Shaping a nanobody against PyrR

The binder covers a mostly helical patch of PyrR, the bacterial bifunctional pyr operon transcriptional regulator/uracil phosphoribosyltransferase. The patch takes in one helix face, the loop after it and the end of a second helix, and it mixes charged, polar and nonpolar side chains.

Target sequence: MSVLLEVDQLMDKLEAGLQHLLAERNIEAPLVIGIRTGGVWVADILGRRLGIEEPFGELDISFYRDDFSRIGLNPKVTPSNLPFDTEGRDIILVDDVIMSGRTIRAAMNELFDYGRPASIILAALVDLDARELPIRPDVAGQSLTLKAGQRLKLRGPDPLRLEYQETEQ

Starting nanobody: QLQLVESGGGLVQPGGSLRLSCEASGFTFSDYIMGWYRQAPGKQRELVAFIIREGAPYYADSVKGRFTISRDNAKNTVYLQMNSLRPEDTAIYYCAARPSVGGGRDPYWGKGTPVTVSS

Structure prediction before any mutation:
């Protein structure tokens, strides 16, 4: 019976976990990439806290969503922005809330269009236990289970705030 | 120039407690991740705990719930409160300071303070 932590506490836990993992794997110069939209907000803060001088990257996953193959849907798409070369680099891939793993699968496809990173660490503020794929974060601020019919949404960018939502029928 | 001086080690019975201190000088303490590592004879040095600049701790699984790390930036000091000590906690305990990932990799090490847990 876990109580959802405040975003600042989640950020602290996420940073501490990442500092441990980066040191354990001897990663000295990671790049930070956020998945739009909430992941980008988290990546911005995380990059600054980690002291990473390179600007963070932004991924748009619209092209690779497996529920977005219909002709005639014309969502506005802002292309991914990676202001660095990812080839051979160690990547911290950041999302706000990971649930099924489908967003992460799409993000991996998009990321590998840009090059072949040496490694990818998956980081999230919250890891939910509603997986449909064998994908889980390497580091999370908190892991928790939602009640049936609930979702968790990150509001932002300033301030960042997590809110429970009821799933529409 | 950068110095880390540990104190508080000693001999203690199983189940006892010790409080380690590490006083730092020669750098801007609040900019560093402070940590404790330990090395038992014949083993590799291992992480015990660290505390990031924002004050959040990280603990190795073997000490979680028994040890508490804290920092006092006004005194340039990091502490390790060790409770419910066990014989397997016997080691030389080293204070460590490192910048975050973007500032460099190798920690600065103290000289170490020995801790012995024995009946």
């Amino acid at each position: 019976m876990s109580v959802l932590l405040e975003v600042d506490q989640l950020m602290d836990k996420l940073e501490a976990g990442l500092q441990h993992l980066l040191a354990e794997r001897n990663i000295e110069a990671p790049l930070v990439i956020g998945i739009r939209t909430g992941g980008v907000w988290v990546a911005d803060i995380l990059g600054r806290r980690l002291g990473i001088e390179e600007p963070f990257g932004e991924l748009d996953i619209s092209f690779y969503r497996d529920d977005f193959s219909r002709i005639g849907l014309n969502p506005k798409v802002t292309p991914s922005n990676l202001p660095f070369d990812t080839e051979g680099r160690d990547i911290i891939l950041v999302d706000d809330v990971i649930m099924s793993g489908r967003t992460i699968r799409a993000a991996m496809n998009e990321l590998f269009d840009y090059g072949r990173p040496a490694s990818i660490i998956l980081a999230a503020l919250v890891d939910l236990d509603a997986r449909e794929l064998p994908i889980r974060p390497d580091v999370a601020g908190q892991s928790l289970t939602l009640k049936a019919g609930q979702r968790l949404k990150l509001r932002g960018p300033d301030p960042l705030r997590l809110e429970y939502q009821e799933t529409e029928q | 120039q950068l110095q880390l001086v540990e104190s508080g080690g000693g001999l203690v019975q199983p189940g006892g407690s010790l409080r380690l201190s590490c006083e730092a000088s020669g750098f801007t303490f609040s900019d560093y991740i402070m940590g404790w590592y330990r090395q038992a004879p014949g083993k590799q040095r291992e992480l015990v705990a660290f505390i990031i600049r924002e004050g959040a701790p990280y603990y190795a699984d073997s000490v979680k719930g028994r040890f508490t790390i804290s920092r006092d930036n006004a005194k340039n000091t990091v502490y390790l409160q060790m409770n419910s000590l066990r014989p397997e906690d016997t080691a030389i305990y080293y204070c460590a300071a490192r910048p975050s990932v973007g500032g460099g990799r190798d920690p600065y090490w103290g000289k170490g303070t020995p801790v012995t847990v024995s009946s």

Structures and effects on binding alike are computed, reflecting a model's judgment of the interface rather than any measurement. Numbering runs sequentially along each chain, with no antibody scheme. All substitutions lie in the binder's recognition loops, CDR1, CDR2 and CDR3.

1. Q: What happens on changing isoleucine 33 to asparagine and arginine 105 to valine? In CDR1, Ile33 rests against target Gln19, while Arg105 in CDR3 has no steady partner. A: Predicted affinity falls sharply, and the binder cannot be placed reliably. Losing a nonpolar contact may matter, but the two effects cannot be separated.

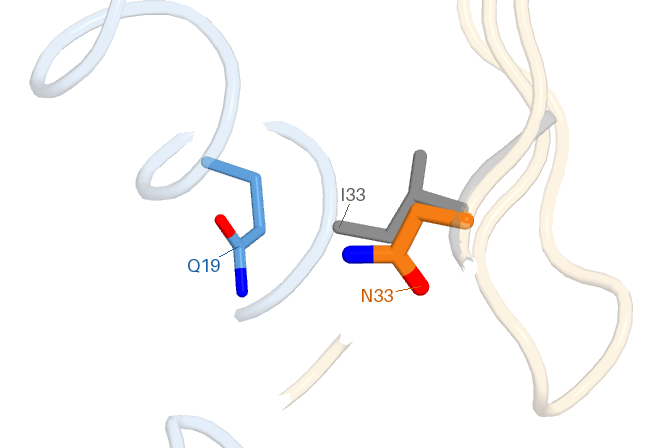
Isoleucine 33 to asparagine, overlaid on the earlier pose near target Gln19, with the old side chain gray, the new one orange and target residues blue. Dashes in these pictures mark polar contacts in a single prediction; only those that persist from model to model count as bonds in the text.

2. Q: Ala56 in CDR2 touches target Asp12. How does alanine 56 to valine fare? A: Predicted affinity decreases, so the starting design stays. Val56 still touches Asp12, and CDR3 gains contacts with target Gln19, Ile27 and Gly51. These additions do not explain the decline.

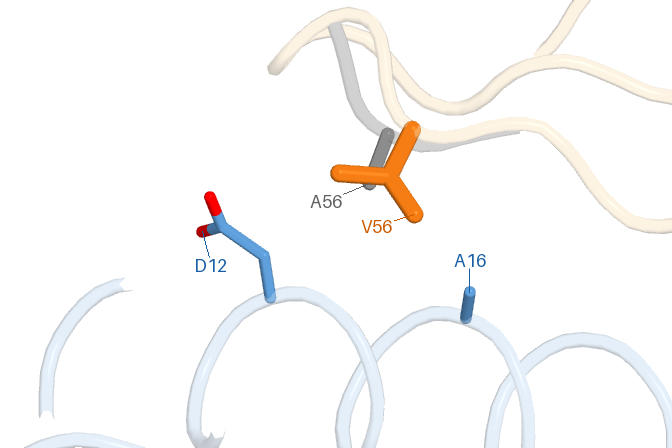
Alanine 56 to valine, beside target Asp12 and Ala16.

3. Q: Neither Asp31 in CDR1 nor Gly103 in CDR3 steadily contacts the target. What follows from aspartate 31 to threonine with glycine 103 to arginine? A: The pair is predicted to boost binding and is carried forward as the best design so far. Thr31 has no steady partner, and Arg103 only grazes target Gly51. However, binder Arg53 now forms salt bridges with target Asp12 and Glu15, despite nearing the like-charged target Arg49. The benefit may therefore be indirect, and neither substitution can claim it alone.

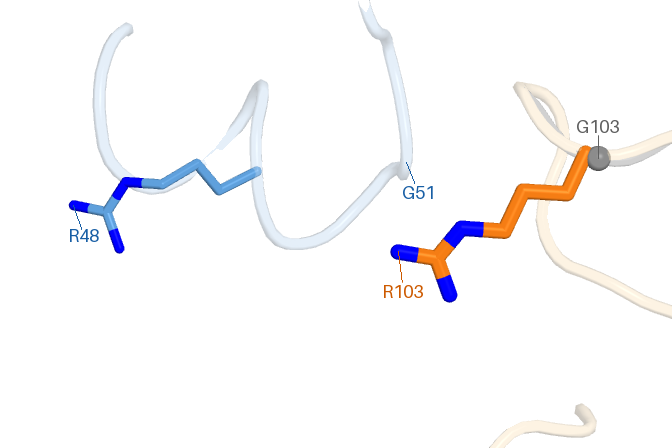
Glycine 103 to arginine, with target Arg48 and Gly51.

4. Q: What about arginine 53 to asparagine with arginine 98 to proline? Arg53 in CDR2 pairs with target Asp12 and Glu15, and Arg98 in CDR3 brushes target Gln19. A: This variant is predicted to be very damaging, and its position on the target is uncertain. Neutral asparagine cannot form salt bridges and proline restricts the backbone, so either could be responsible.

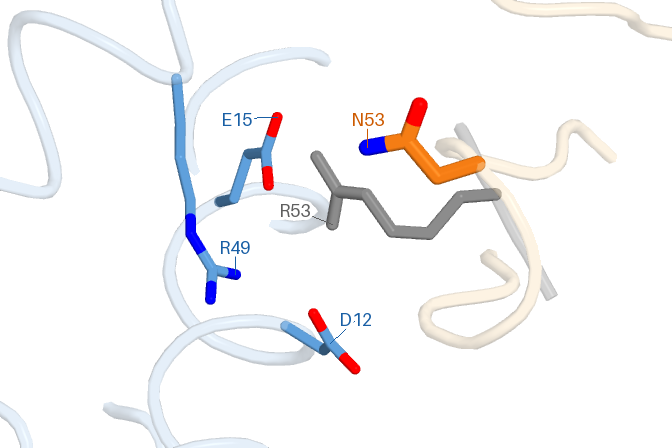
Arginine 53 to asparagine, overlaid on the earlier pose with target Asp12, Glu15 and Arg49.

5. Q: In the best design so far, binder Arg105 lies against target Glu28 in a salt bridge, while Arg53 pairs with its two acidic partners. What comes of arginine 53 to tryptophan with arginine 105 to lysine? A: Predicted affinity falls steeply, with no dependable structure. Lysine keeps its charge, so suspicion leans toward placing a bulky, neutral ring beside two carboxylates, though that change is not isolated.

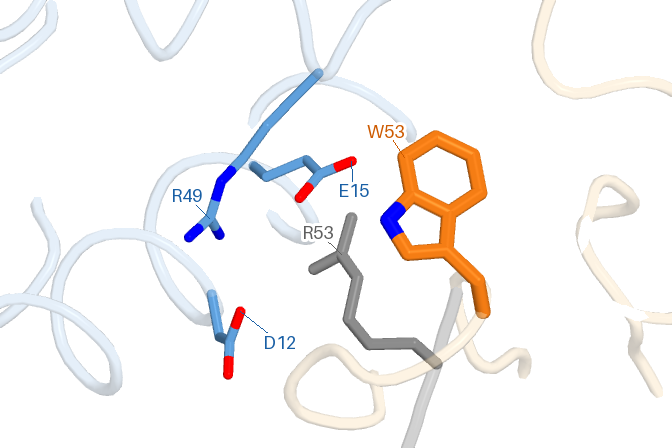
Arginine 53 to tryptophan, overlaid on the earlier pose with target Asp12, Glu15 and Arg49.

6. Q: Gly102 in CDR3 shares a backbone-to-backbone hydrogen bond with target Leu50. What does glycine 102 to serine do? A: It is expected to reduce affinity greatly. Ser102 has no steady contact, and binder Val101 leaves target Leu22 and Glu28, although binder Arg103 reaches target Pro30 and Leu50. Glycine probably permits a loop shape that serine disfavors.

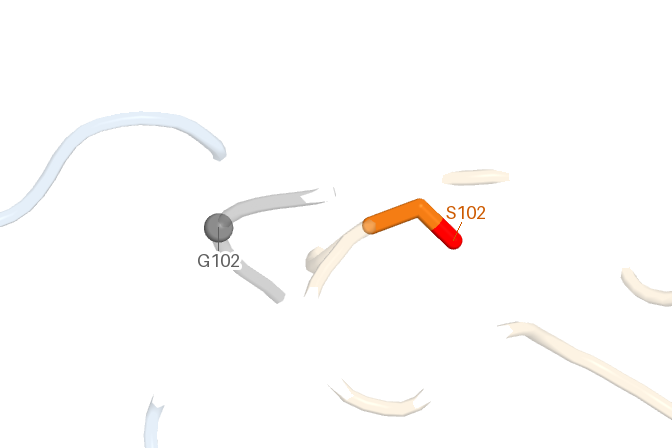
Glycine 102 to serine, with the old binder overlaid on the new pose.

7. Q: In CDR2, Phe50 covers target Ala16, Gln19 and His20, while Tyr58 meets target Ala16, Gly17 and His20, hydrogen bonding to the histidine. How do phenylalanine 50 to glutamine and tyrosine 58 to threonine fare together? A: Predicted affinity decreases greatly, and no clear binding arrangement emerges. Removing both rings likely strips away broad contact with the helix face.

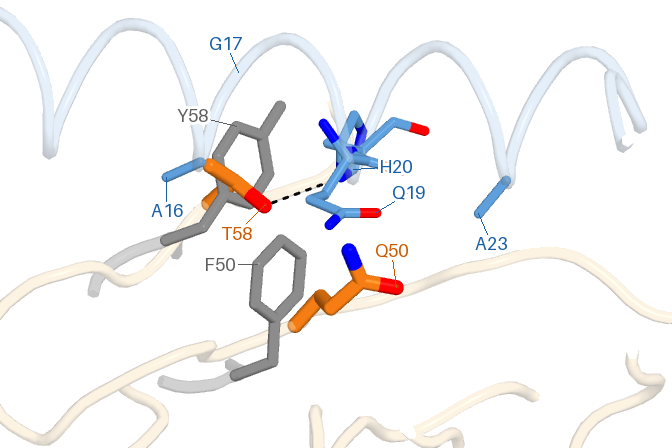
Tyrosine 58 to threonine and phenylalanine 50 to glutamine, with target Ala16, Gly17, Gln19, His20 and Ala23.

8. Q: Binder Arg103 makes only glancing contact with target Gly51. What is the effect of arginine 103 to asparagine? A: It is predicted to diminish binding severely. Asn103 settles against target Glu28, which binder Val101 stops touching. Arginine may help through loop shape or attraction to an acidic surface, despite its slight direct contact.

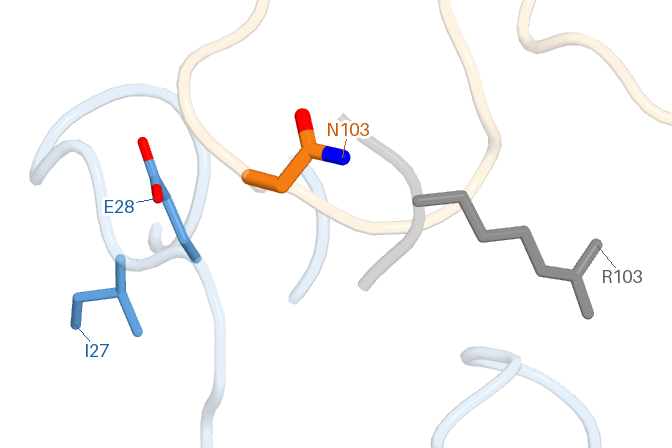
Arginine 103 to asparagine near target Ile27 and Glu28, with the old binder overlaid on the new pose.

9. Q: Ile52 in CDR2 contacts target Glu15, Ala16 and Gln19, and Val101 in CDR3 sits against target Leu22, Glu28 and Pro30. What results from isoleucine 52 to tryptophan with valine 101 to leucine? A: Predicted affinity falls far, and the binder's placement is unresolved. Both side chains grow, so crowding at either site is plausible.

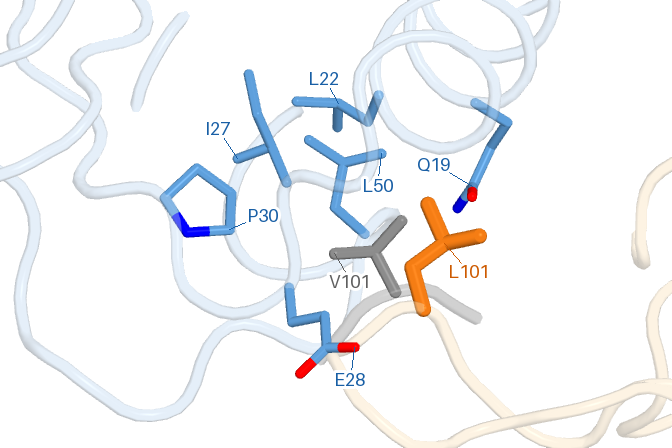
Valine 101 to leucine, overlaid on the earlier pose near target Leu22, Glu28 and Pro30.

10. Q: Ser100 in CDR3 hydrogen bonds to target Gln19 and the backbone of target Leu50, while binder Arg103 skims target Gly51. What about serine 100 to phenylalanine with arginine 103 to tyrosine? A: The pair is predicted to be highly damaging, leaving no trustworthy view of the contacts. The lost hydroxyl, lost charge or added bulk could each contribute.

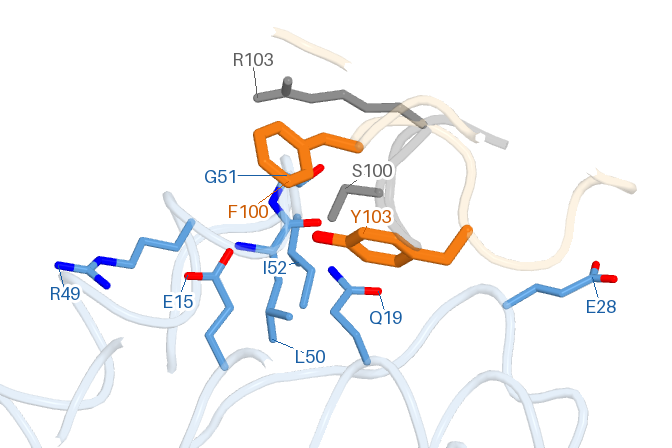
Arginine 103 to tyrosine and serine 100 to phenylalanine, overlaid on the earlier pose near target Gln19, Leu50 and Gly51.

11. Q: Binder Tyr58 and Ser100 hydrogen bond to target His20 and Gln19, respectively. How does tyrosine 58 to isoleucine with serine 100 to glycine turn out? A: Predicted affinity decreases sharply, and the model cannot settle on a complex. Both hydroxyls disappear, which may loosen two parts of the interface at once.

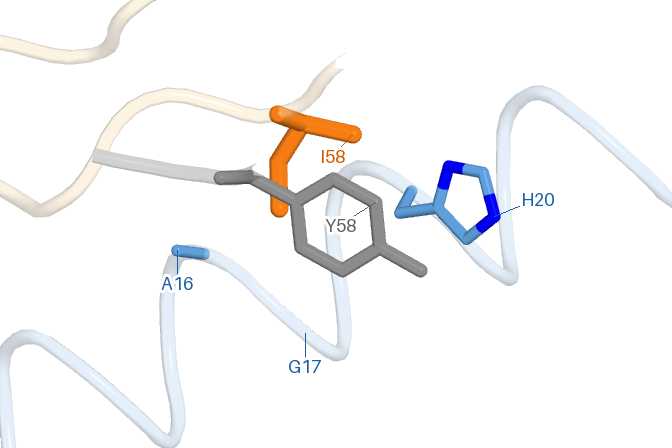
Tyrosine 58 to isoleucine, with target Ala16, Gly17 and His20.

12. Q: What follows from tyrosine 58 to serine with valine 101 to tyrosine? Tyr58 lies along the helix at target His20, and Val101 nestles by target Leu22. A: This variant is expected to reduce affinity heavily, with no reliable placement. Serine is probably too short to replace the ring, and tyrosine may be too large for valine's niche.

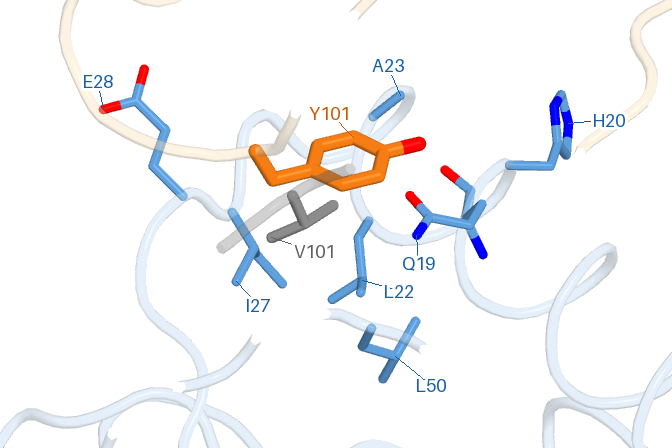
Valine 101 to tyrosine, overlaid on the earlier pose near target Gln19, Leu22 and Glu28.

13. Q: Binder Ile52 leans on target Glu15, Ala16 and Gln19, and binder Ser100 links target Gln19 and Leu50. What do isoleucine 52 to phenylalanine and serine 100 to methionine do? A: They are predicted to diminish binding greatly, and the resulting contacts are uncertain. Methionine cannot reproduce serine's hydrogen bonds, and either larger side chain might fit poorly.

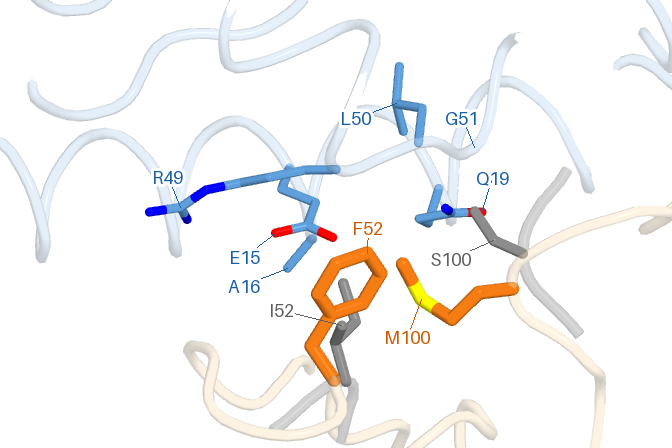
Serine 100 to methionine and isoleucine 52 to phenylalanine, overlaid on the earlier pose near target Glu15, Ala16, Gln19 and Leu50.

14. Q: Binder Arg105 forms a salt bridge with target Glu28. How does arginine 105 to glutamine fare alone? A: Predicted affinity falls steeply, and no convincing complex forms in the model. Losing the charge pair is a tempting explanation, but one replacement cannot establish it.

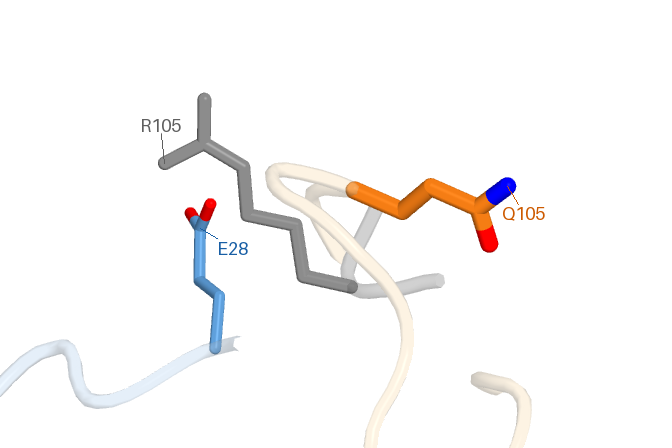
Arginine 105 to glutamine, with target Glu28.

15. Q: Binder Val101 touches target Leu22, Glu28 and Pro30. What happens with valine 101 to glycine? A: The substitution is predicted to be severely damaging, and the binder has no well-defined position. Glycine removes the nonpolar side chain and adds flexibility, suggesting that valine anchors CDR3.

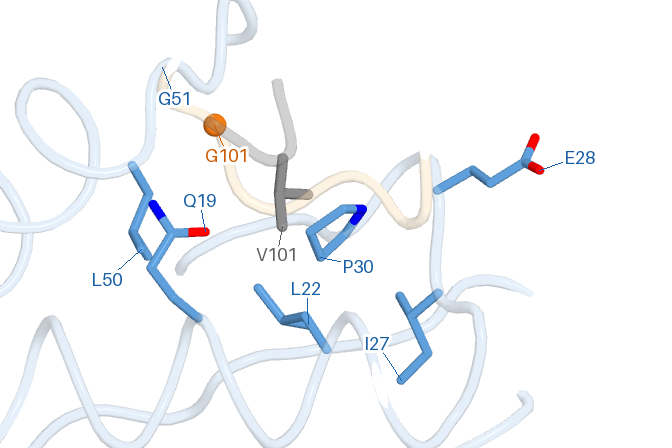
Valine 101 to glycine, near target Leu22, Glu28 and Pro30.

16. Q: What does arginine 105 to histidine do, at the binder position that pairs with target Glu28? A: It is predicted to be tolerated, with about the same affinity, and the best design so far keeps arginine. His105 has no steady target contact, so the salt bridge appears dispensable. The contacts do not explain why glutamine fares so much worse.

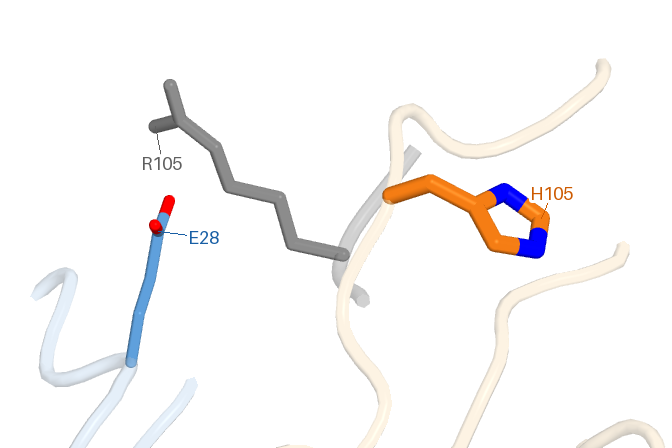
Arginine 105 to histidine, with target Glu28.

17. Q: Binder Ala56 still touches target Asp12. How does alanine 56 to valine fare with Thr31 and Arg103 present? A: Predicted affinity rises, and the substitution is kept. Val56 maintains the Asp12 contact, while binder Val101 gains one with target Gln19. Since the same substitution is unfavorable in variant 2, its effect seems to depend on its surroundings, perhaps on binder Arg53 now engaging Asp12.

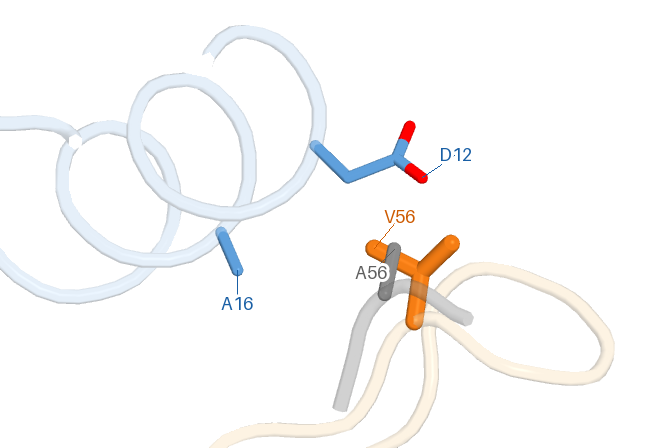
Alanine 56 to valine, beside target Asp12 and Ala16.

The best design overall combines aspartate 31 to threonine, alanine 56 to valine and glycine 103 to arginine. Its predicted binding is far better than that of the starting design, and its modelled interface carries moderate confidence.

Final sequence: QLQLVESGGGLVQPGGSLRLSCEASGFTFSTYIMGWYRQAPGKQRELVAFIIREGVPYYADSVKGRFTISRDNAKNTVYLQMNSLRPEDTAIYYCAARPSVGRGRDPYWGKGTPVTVSS

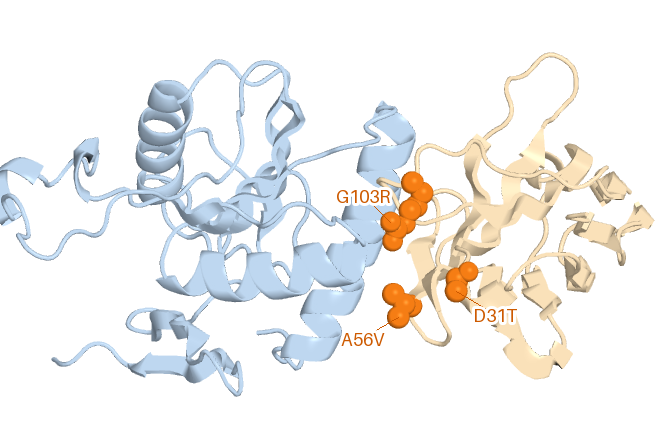
The final complex, with the target pale blue, the binder pale orange and the side chains that differ from the start as orange spheres.

Along the target helix from Glu15 to His20, the predictions favor nonpolar and aromatic binder side chains: Ile33, Phe50, Ile52 and Tyr58, the last also hydrogen bonding to His20. They favor a positive Arg53 facing target Asp12 and Glu15, and a small, polar Ser100 linking target Gln19 and Leu50. These preferences rest on contacts and paired substitutions, so individual contributions remain uncertain.

Single substitutions give firmer support to a compact nonpolar Val101, a flexible Gly102 and arginine over asparagine at binder position 103. Position 105 accepts arginine or histidine but not glutamine, and Val56 helps only in the design carrying Thr31 and Arg103. The predictions argue against stripping the CDR2 rings, neutralizing Arg53, or adding bulk at binder positions 52 and 100 to 102.